The target was the Clan AA aspartic protease from a Poribacteria bacterium.

Target sequence: MWNTIMITGKIRDERVAIIEIEVLGLNQRAKIEATVDTGFTGYLTLPEFLIDYLSLPQIGTRHTIIAHGSAVLLELYLAKVIWHGKERDIEILQTDKQPLIGMSLLRGSRLKDPELLEIGLCQD

Starting antibody Fv, with the heavy (HC) and light (LC) chains each numbered sequentially: VH: QVQLQETGGGLVQPGASMKLSCKASGFTITDYNIYWVRQRPGQGLEWVAWIRRITGSTDYNDKVKGRATITRDTSSNTAYLQMSSLTSEDTAVYYCARFKGHDDYWGQGTTVTVSS VL: DIVLTQTPLTLPVSPGQRATISCRASQSLARYEPPSFQWYQQKPGQPPKLLVYWVSRLASGVPARFSGSGSGTDFTLTIHPVEPEDFATYFCQQRYLSTLTFGGGTKLEIK

A model of the two together, with the target as the first chain:
Amino acid sequence: MWNTIMITGKIRDERVAIIEIEVLGLNQRAKIEATVDTGFTGYLTLPEFLIDYLSLPQIGTRHTIIAHGSAVLLELYLAKVIWHGKERDIEILQTDKQPLIGMSLLRGSRLKDPELLEIGLCQD
Amino acid sequence: QVQLQETGGGLVQPGASMKLSCKASGFTITDYNIYWVRQRPGQGLEWVAWIRRITGSTDYNDKVKGRATITRDTSSNTAYLQMSSLTSEDTAVYYCARFKGHDDYWGQGTTVTVSS
Amino acid sequence: DIVLTQTPLTLPVSPGQRATISCRASQSLARYEPPSFQWYQQKPGQPPKLLVYWVSRLASGVPARFSGSGSGTDFTLTIHPVEPEDFATYFCQQRYLSTLTFGGGTKLEIK
Repeated sequence: MWNTIMITGKIRDERVAIIEIEVLGLNQRAKIEATVDTGFTGYLTLPEFLIDYLSLPQIGTRHTIIAHGSAVLLELYLAKVIWHGKERDIEILQTDKQPLIGMSLLRGSRLKDPELLEIGLCQD
Repeated sequence: QVQLQETGGGLVQPGASMKLSCKASGFTITDYNIYWVRQRPGQGLEWVAWIRRITGSTDYNDKVKGRATITRDTSSNTAYLQMSSLTSEDTAVYYCARFKGHDDYWGQGTTVTVSS
Repeated sequence: DIVLTQTPLTLPVSPGQRATISCRASQSLARYEPPSFQWYQQKPGQPPKLLVYWVSRLASGVPARFSGSGSGTDFTLTIHPVEPEDFATYFCQQRYLSTLTFGGGTKLEIK
């Protein structure tokens, strides 16, 4: 059974995959729209106001590659997300652009229906 | 005690540049995001720019983008707003502010008047 | 660009009554739950002061007679009961990513 808890989203403007993701801080949680970006190697990016709302602890900075292949220095934070119905600890990179979901979070999942943007859990 | 004090306002001619200062006391300026917000006479509030704590990343209101620069100097614990190509629409009280979720601190404001 | 429209522009009330101030966003803020949505108070000759943040949370030292609510495009600040010191102008404010916008203001006048 490879996808008992499905993540669903939508395709905006016929080319941008958007999913809703729930991010958990210590005492708060937020639901956000995030863009799936297979060119982003990390887990999730968040803007400052959500990092502040969730009171996420900073763990450092990292040079990372984001859209267009550019390397930038970004602040790192810790958070939990609800991914396939379960809490998962992840790293957050701070940007003040549209939140991105990257390959580190997508690892272990697969696209079941590209027209409906359904993402299932790949159980090995 | 947390305080912010703006200076550098005054009368300027159209097309000139200005540089406003925001002196911080009671906290280290790189530990908080610093915002510039202005209020035109008889009107509401308008965000101008902000500089992110730690990394120093910046962003600007589209109305001033390309002619405004926000900076900070850790040694003087001061943030700055520099704007060029001033017009009468830039006439306002300019506030610097520190926003953090449940708290805000504002300076007293400094008045910039752009007259022909 | 998200435009915030406040109503009414001027709100006369008597002390002890309820005041309700509305703020409407030009686009839904529901892409984030909760949205970054604040209320500020400004008295003549003073800078603004934060009253409510994250839609409904009271800032430090703000009395419980203030409350915020709303979702989507429609947000409300309620003052009940109105006290004489509440005479001021009130601004809503939202943040979407790195951009901040303010409403035009509502002047609360004591009858």

Every structure and every verdict on binding here came from prediction, not measurement.

Round 1 made HC p.Gly101Arg and LC p.Glu33Asp/p.Ser98Arg, and the variant was predicted to bind far more weakly than the starting design, which remained the reference. HC Gly101 and LC Glu33 had used their backbones to hydrogen-bond with target Asp52 and Lys31, respectively, while LC Ser98 had rested against target Asp96. The variant could not be placed reliably on the target, so its contacts offered no explanation.

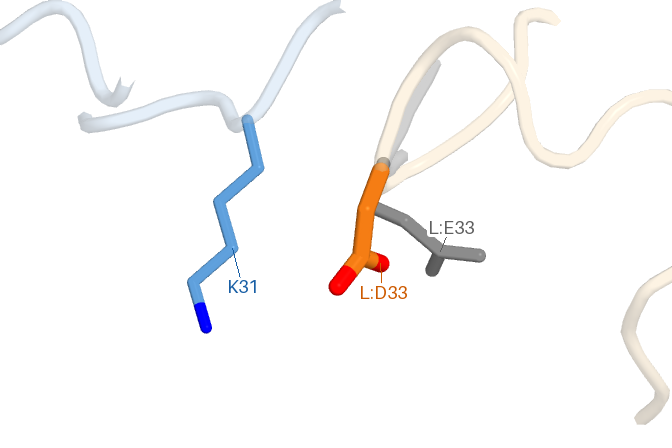
LC p.Glu33Asp beside target Lys31, with the old side chain gray, the new one orange and the target's residues blue. Each close-up shows one of several predicted models, with close polar atoms joined by dashes; some don't hold up in repeat predictions, and the text doesn't count them.

In round 2, HC p.Gly101Thr with LC p.Arg31Lys/p.Leu97Phe was predicted to be strongly deleterious. LC Arg31 had held target Glu33 through a salt bridge, packing and a backbone hydrogen bond, and LC Leu97 had lain against target Pro47, Asp96 and Lys97. No dependable complex emerged to show what replaced these contacts, and all three edits were dropped.

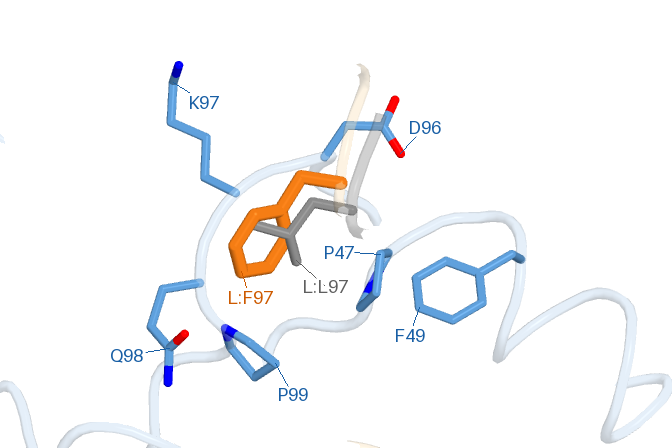
LC p.Leu97Phe among target Pro47, Phe49 and Asp96 to Pro99.

Round 3 combined HC p.Trp50Asn with LC p.Tyr32Ser/p.Arg95Thr, giving a design that was predicted to bind far more tightly and became the reference. In CDR-L1, LC Tyr32 had covered a hydrophobic patch of target Ile32, Phe49, Leu50 and Pro99, whereas serine reached only Ile32 and Phe49. HC Asn50 lost the tryptophan's packing against target Asp96, and LC Thr95 lost the arginine's glancing contact with target Glu48 and Phe49.

Elsewhere, target Asp52 gained a salt bridge from HC Lys100 and packing from LC Trp54, and the backbones of LC Ser98 and target Asp96 formed a hydrogen bond. HC Arg52, LC Trp54 and LC Leu97 stopped packing against target Glu48, Phe49 and Pro47, respectively. Smaller side chains may have let the interface settle differently, although this round alone could not apportion the credit.

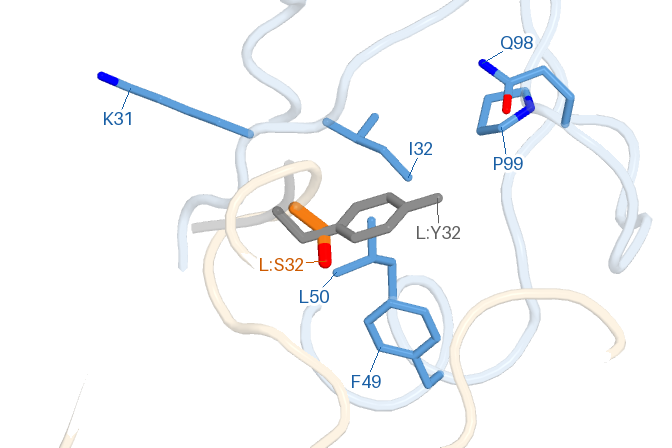
LC p.Tyr32Ser near target Ile32, Phe49, Leu50 and Pro99.

The reversion LC p.Ser32Tyr, in round 4, was predicted to be strongly deleterious, so serine stayed. Tyrosine kept the contacts with target Ile32 and Phe49 and added Pro47, Leu50 and Pro99, while HC Arg52 again leaned on target Glu48. This single edit showed that serine was favored despite touching less of the target. The ring plausibly cost more to accommodate than its packing returned.

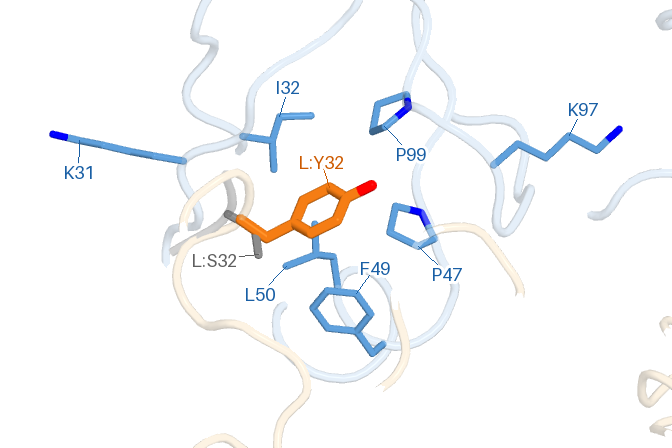
LC p.Ser32Tyr with target Ile32, Pro47, Phe49, Leu50 and Pro99.

With LC p.Ser32Leu/p.Pro34Leu/p.Leu97Ile, the round 5 variant was predicted to bind much more weakly and was discarded. LC Leu32 added a contact with target Leu50, but LC Leu34 lost the proline's contact with that residue, keeping only target Tyr53. LC Ile97 merely grazed target Asp96, where leucine had lain along Asp96, Lys97 and Gln98. The hydrogen bond from LC Arg57 to target Gln28 also disappeared. Added bulk, a less rigid CDR-L1 or poorer CDR-L3 packing could each have contributed.

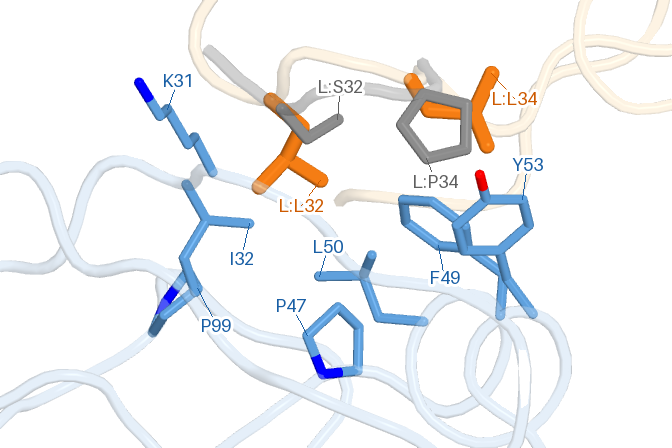
LC p.Ser32Leu/p.Pro34Leu near target Ile32, Phe49, Leu50 and Tyr53.

Round 6 tested LC p.Ser32Arg, which was predicted to be highly deleterious and was not kept. Arginine left target Ile32 and Phe49 for Lys31 and Glu20, forming a salt bridge with the latter. Its neighbor, LC Arg31, gained a salt bridge to target Glu33 but lost its backbone hydrogen bond there. The new charge pairs apparently did not compensate for disturbing the loop's backbone pairing and hydrophobic contact.

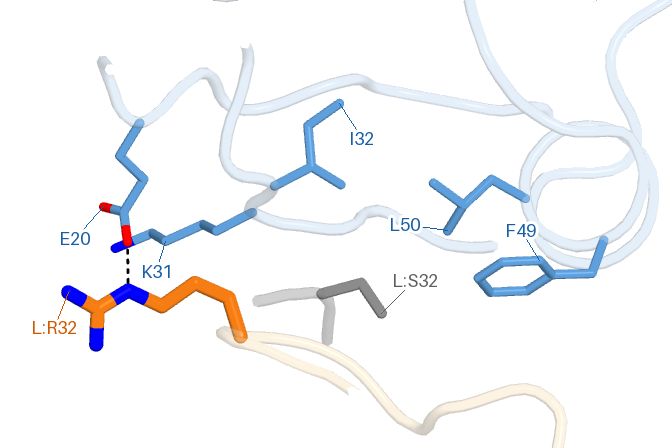
LC p.Ser32Arg with target Glu20, Lys31, Ile32 and Phe49.

In round 7, LC p.Arg31Ala/p.Glu33Leu/p.Leu97Gly produced a design predicted to bind far more weakly, leaving the reference unchanged. LC Arg31 and Glu33 had paired backbone to backbone with target Glu33 and Lys31, respectively, and LC Leu97 had covered target Asp96 to Gln98. Glycine has no side chain to supply such packing, but the variant's placement was too uncertain to establish a cause.

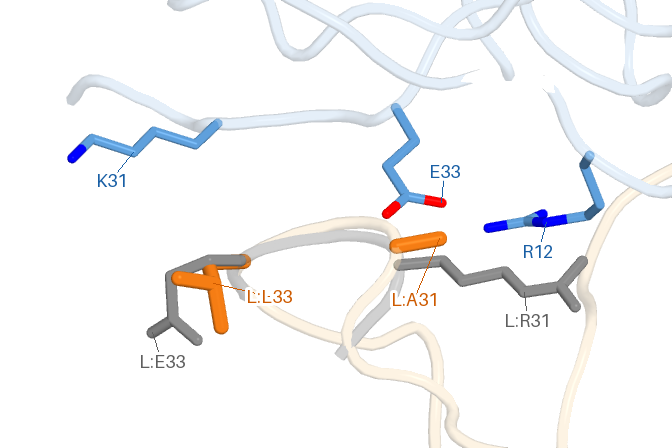
LC p.Arg31Ala/p.Glu33Leu beside target Arg12, Lys31 and Glu33.

HC p.Ile54Thr, the edit of round 8, was predicted to be neutral and was not carried forward. In CDR-H2, isoleucine had rested against target Glu75. Threonine kept that contact, added a hydrogen bond to the same residue and reached target Thr61. Polar groups must give up water to pair, which may be why the new bond brought no clear gain.

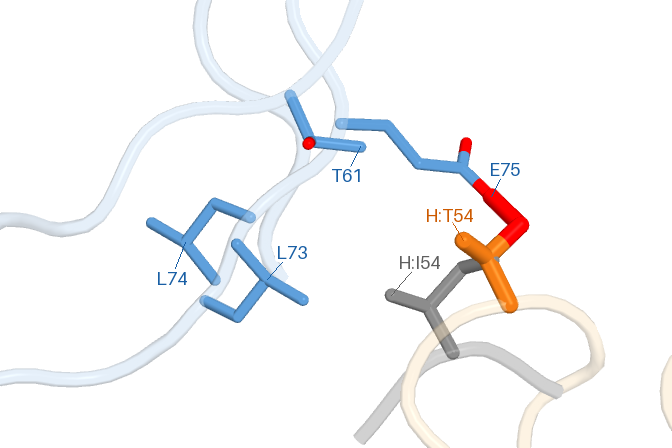
HC p.Ile54Thr with target Thr61, Leu73, Leu74 and Glu75.

Round 9 introduced LC p.Ser36Val, and the variant was predicted to bind much more weakly, so serine was retained. Both residues touched target Phe49. With valine, however, LC Trp54 traded packing against target Asp52 for Phe49, and HC Asp59 came near the like-charged target Asp96. The branched side chain may have shifted how the antibody sat, with effects reaching the other chain.

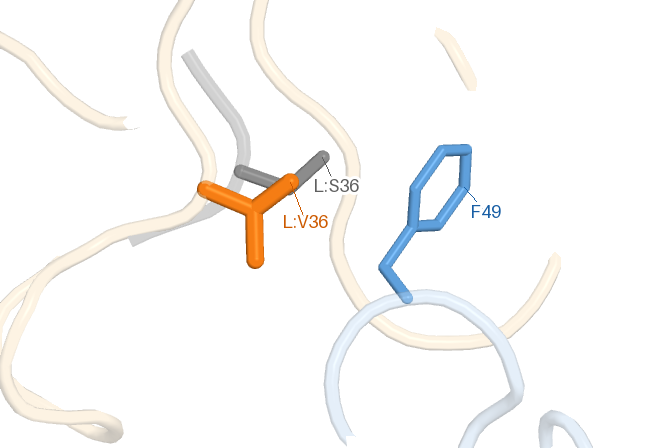
LC p.Ser36Val beside target Phe49.

For round 10, LC p.Ser32Val/p.Pro35Gln/p.Tyr96Asn was predicted to be neutral overall, and the reference stood. LC Val32 touched target Leu50 as well as Ile32 and Phe49. LC Gln35 lost the proline's faint contact with target Phe49, and LC Asn96 only brushed that ring where tyrosine had packed against it. LC Leu97 exchanged target Asp96 for Pro47, and the links from HC Lys100 to target Asp52 and from LC Arg57 to target Gln28 were lost. A compact valine thus seemed tolerable at LC 32, at least alongside these edits.

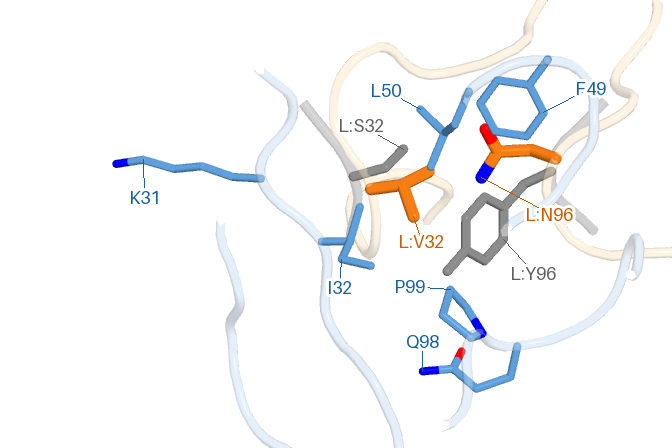
LC p.Ser32Val/p.Tyr96Asn near target Ile32, Phe49, Leu50 and Gln98.

After LC p.Arg57His in round 11, the design was predicted to bind about as tightly as the reference, which was kept. The CDR-L2 arginine had hydrogen-bonded to target Gln28 and lain against Tyr53, whereas histidine only skimmed Tyr53. Those arginine contacts therefore appeared to contribute little.

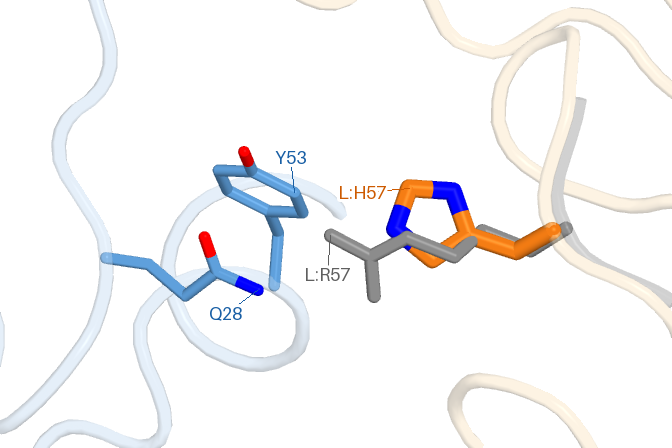
LC p.Arg57His with target Gln28 and Tyr53.

Round 12 made LC p.Leu97Phe alone, an edit that was predicted to be neutral and was not adopted. Phenylalanine kept the contacts with target Lys97 and Gln98 and reached Pro99 in place of Asp96, so this target loop seemed to accept either hydrophobic side chain. That cast suspicion on the other edits of round 2, although the background had since changed.

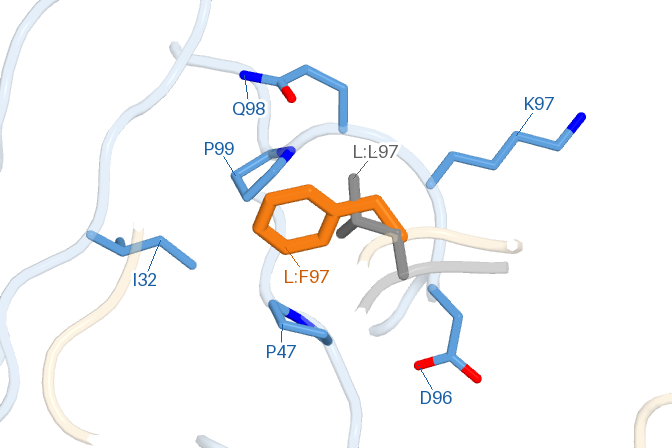
LC p.Leu97Phe near target Ile32, Pro47 and Asp96 to Pro99.

LC p.Pro34Trp followed in round 13, was predicted to be strongly deleterious and was dropped. Proline had nestled against target Leu50 and Tyr53, while the tryptophan variant had no trustworthy bound arrangement. Proline restricts the backbone and takes up little room, so lost loop shape or excess bulk could have been responsible. Either reading also fitted the leucine of round 5.

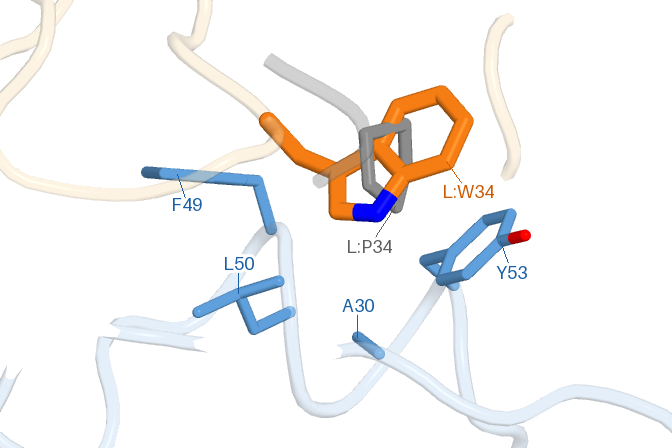
LC p.Pro34Trp with target Ala30, Phe49, Leu50 and Tyr53.

Round 14 joined HC p.Arg53His/p.Gly101Leu with LC p.Arg57Ser, and the design was predicted to bind far more weakly, so none was retained. HC Arg53 had formed salt bridges with target Glu48 and Glu75 and a hydrogen bond with Tyr77. HC Gly101 had just reached target Asp52, and LC Arg57 had engaged target Gln28 and Tyr53. The new contacts could not be modelled with confidence. Mostly uncharged histidine would replace those salt bridges poorly, but every variant lacking HC Gly101 had also fared badly, leaving the cause open.

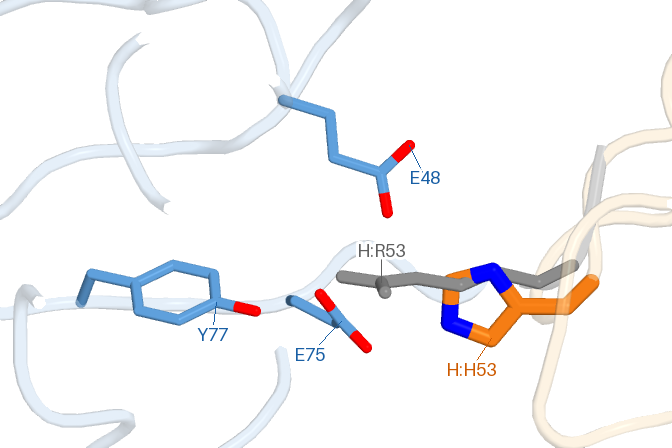
HC p.Arg53His, laid onto the earlier design's pose, with target Glu48, Glu75 and Tyr77.

In round 15, the reversion HC p.Asn50Trp was predicted to be beneficial, and this design became the reference. Asparagine had made no lasting contact, whereas tryptophan again packed against target Asp96, although LC Ser32 lost touch with target Phe49. The broad indole probably filled space that asparagine left open. The gain in round 3 thus seemed to have come despite the removal of this tryptophan.

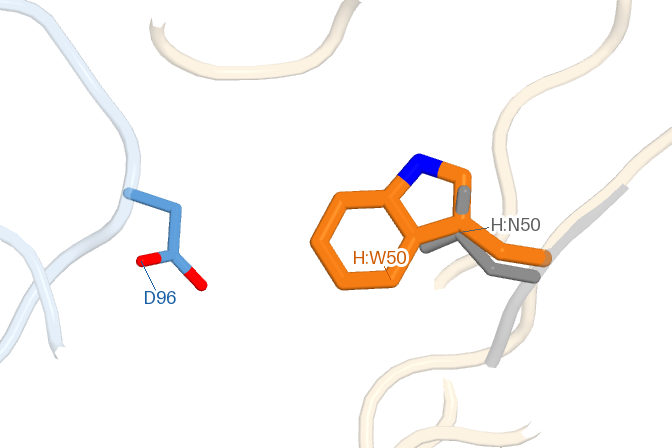
HC p.Asn50Trp beside target Asp96.

The round 16 set, LC p.Ser36Thr/p.Tyr96Phe/p.Ser98Leu, was predicted to be highly deleterious and was discarded. In the reference, LC Ser36 had touched target Phe49, LC Tyr96 had hydrogen-bonded to target Gln98, and LC Ser98 had grazed target Asp96. No reliable complex was obtained for the variant. Threonine branches like the valine of round 9, and phenylalanine lacks tyrosine's hydroxyl, but none of the three edits was isolated.

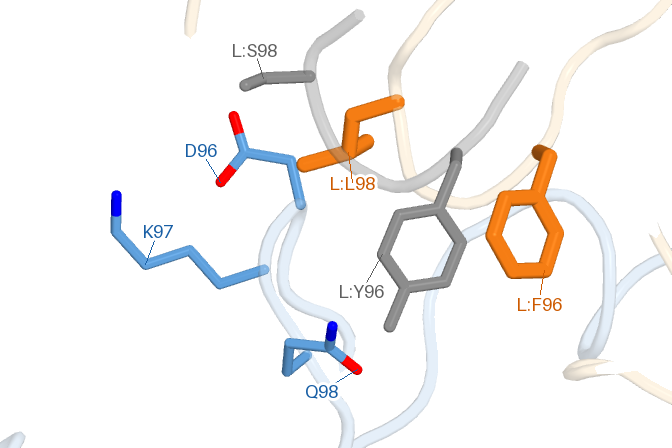
LC p.Tyr96Phe/p.Ser98Leu with target Asp96, Lys97 and Gln98.

Round 17 made HC p.Ile54Leu/p.Lys100Leu and LC p.Tyr96Phe, yielding a variant that was predicted to bind more weakly and was not kept. HC Leu54 only brushed target Gln58 and Glu75, where isoleucine had packed against Glu75. HC Leu100 still touched target Glu48 and Asp52 but could not form the lysine's salt bridges to them. LC Phe96 exchanged the hydrogen bond to target Gln98 for packing against Phe49, which LC Ser32 also regained. Leaving two carboxylates beside a nonpolar side chain was a plausible cost, though it was not tested separately.

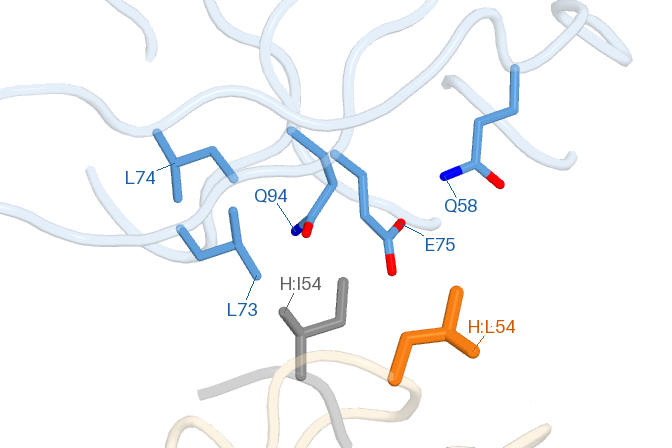
HC p.Ile54Leu near target Gln58, Leu73, Glu75 and Gln94.

The best design overall was that of round 15, which differed from the start only by LC p.Tyr32Ser/p.Arg95Thr. It was predicted to bind far more tightly than the start, and its interface was modelled with moderate confidence.

Final sequence: VH: QVQLQETGGGLVQPGASMKLSCKASGFTITDYNIYWVRQRPGQGLEWVAWIRRITGSTDYNDKVKGRATITRDTSSNTAYLQMSSLTSEDTAVYYCARFKGHDDYWGQGTTVTVSS VL: DIVLTQTPLTLPVSPGQRATISCRASQSLARSEPPSFQWYQQKPGQPPKLLVYWVSRLASGVPARFSGSGSGTDFTLTIHPVEPEDFATYFCQQTYLSTLTFGGGTKLEIK

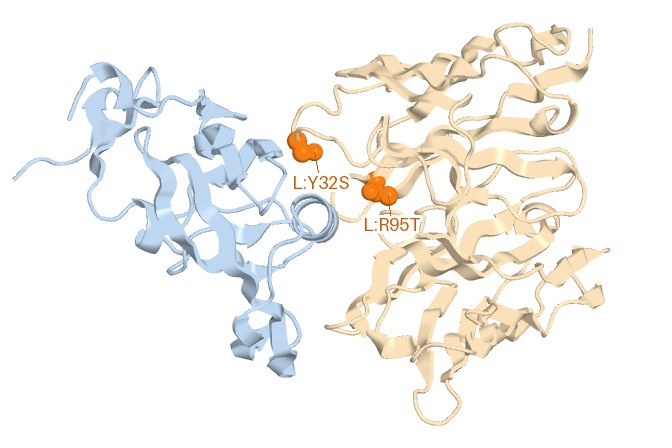
The whole final complex, with the target pale blue, the binder pale orange and the side chains that differ from the start as orange spheres.

The predictions favored a compact CDR-L1 against the target's hydrophobic Ile32, Phe49 and Tyr53. That meant a small residue at LC 32, with serine best supported, proline at LC 34 and serine at LC 36, alongside backbone pairing from LC Arg31 and Glu33 to the target strand at Lys31 to Glu33. Large hydrophobic side chains suited the target loop from Asp96 to Pro99, with tryptophan preferred at HC 50 and leucine or phenylalanine accepted at LC 97. The best model also met the acidic target Glu48, Asp52 and Glu75 with positive HC Arg53 and Lys100, and carried HC Gly101 and LC Thr95, although these four positions were only ever edited in combination. HC 54 tolerated threonine and LC 57 tolerated histidine.

The clearest choices to avoid, according to the predictions, were tyrosine or arginine at LC 32, tryptophan at LC 34 and valine at LC 36. On that face of the target, small side chains gave tighter predicted binding even where larger ones made more contacts.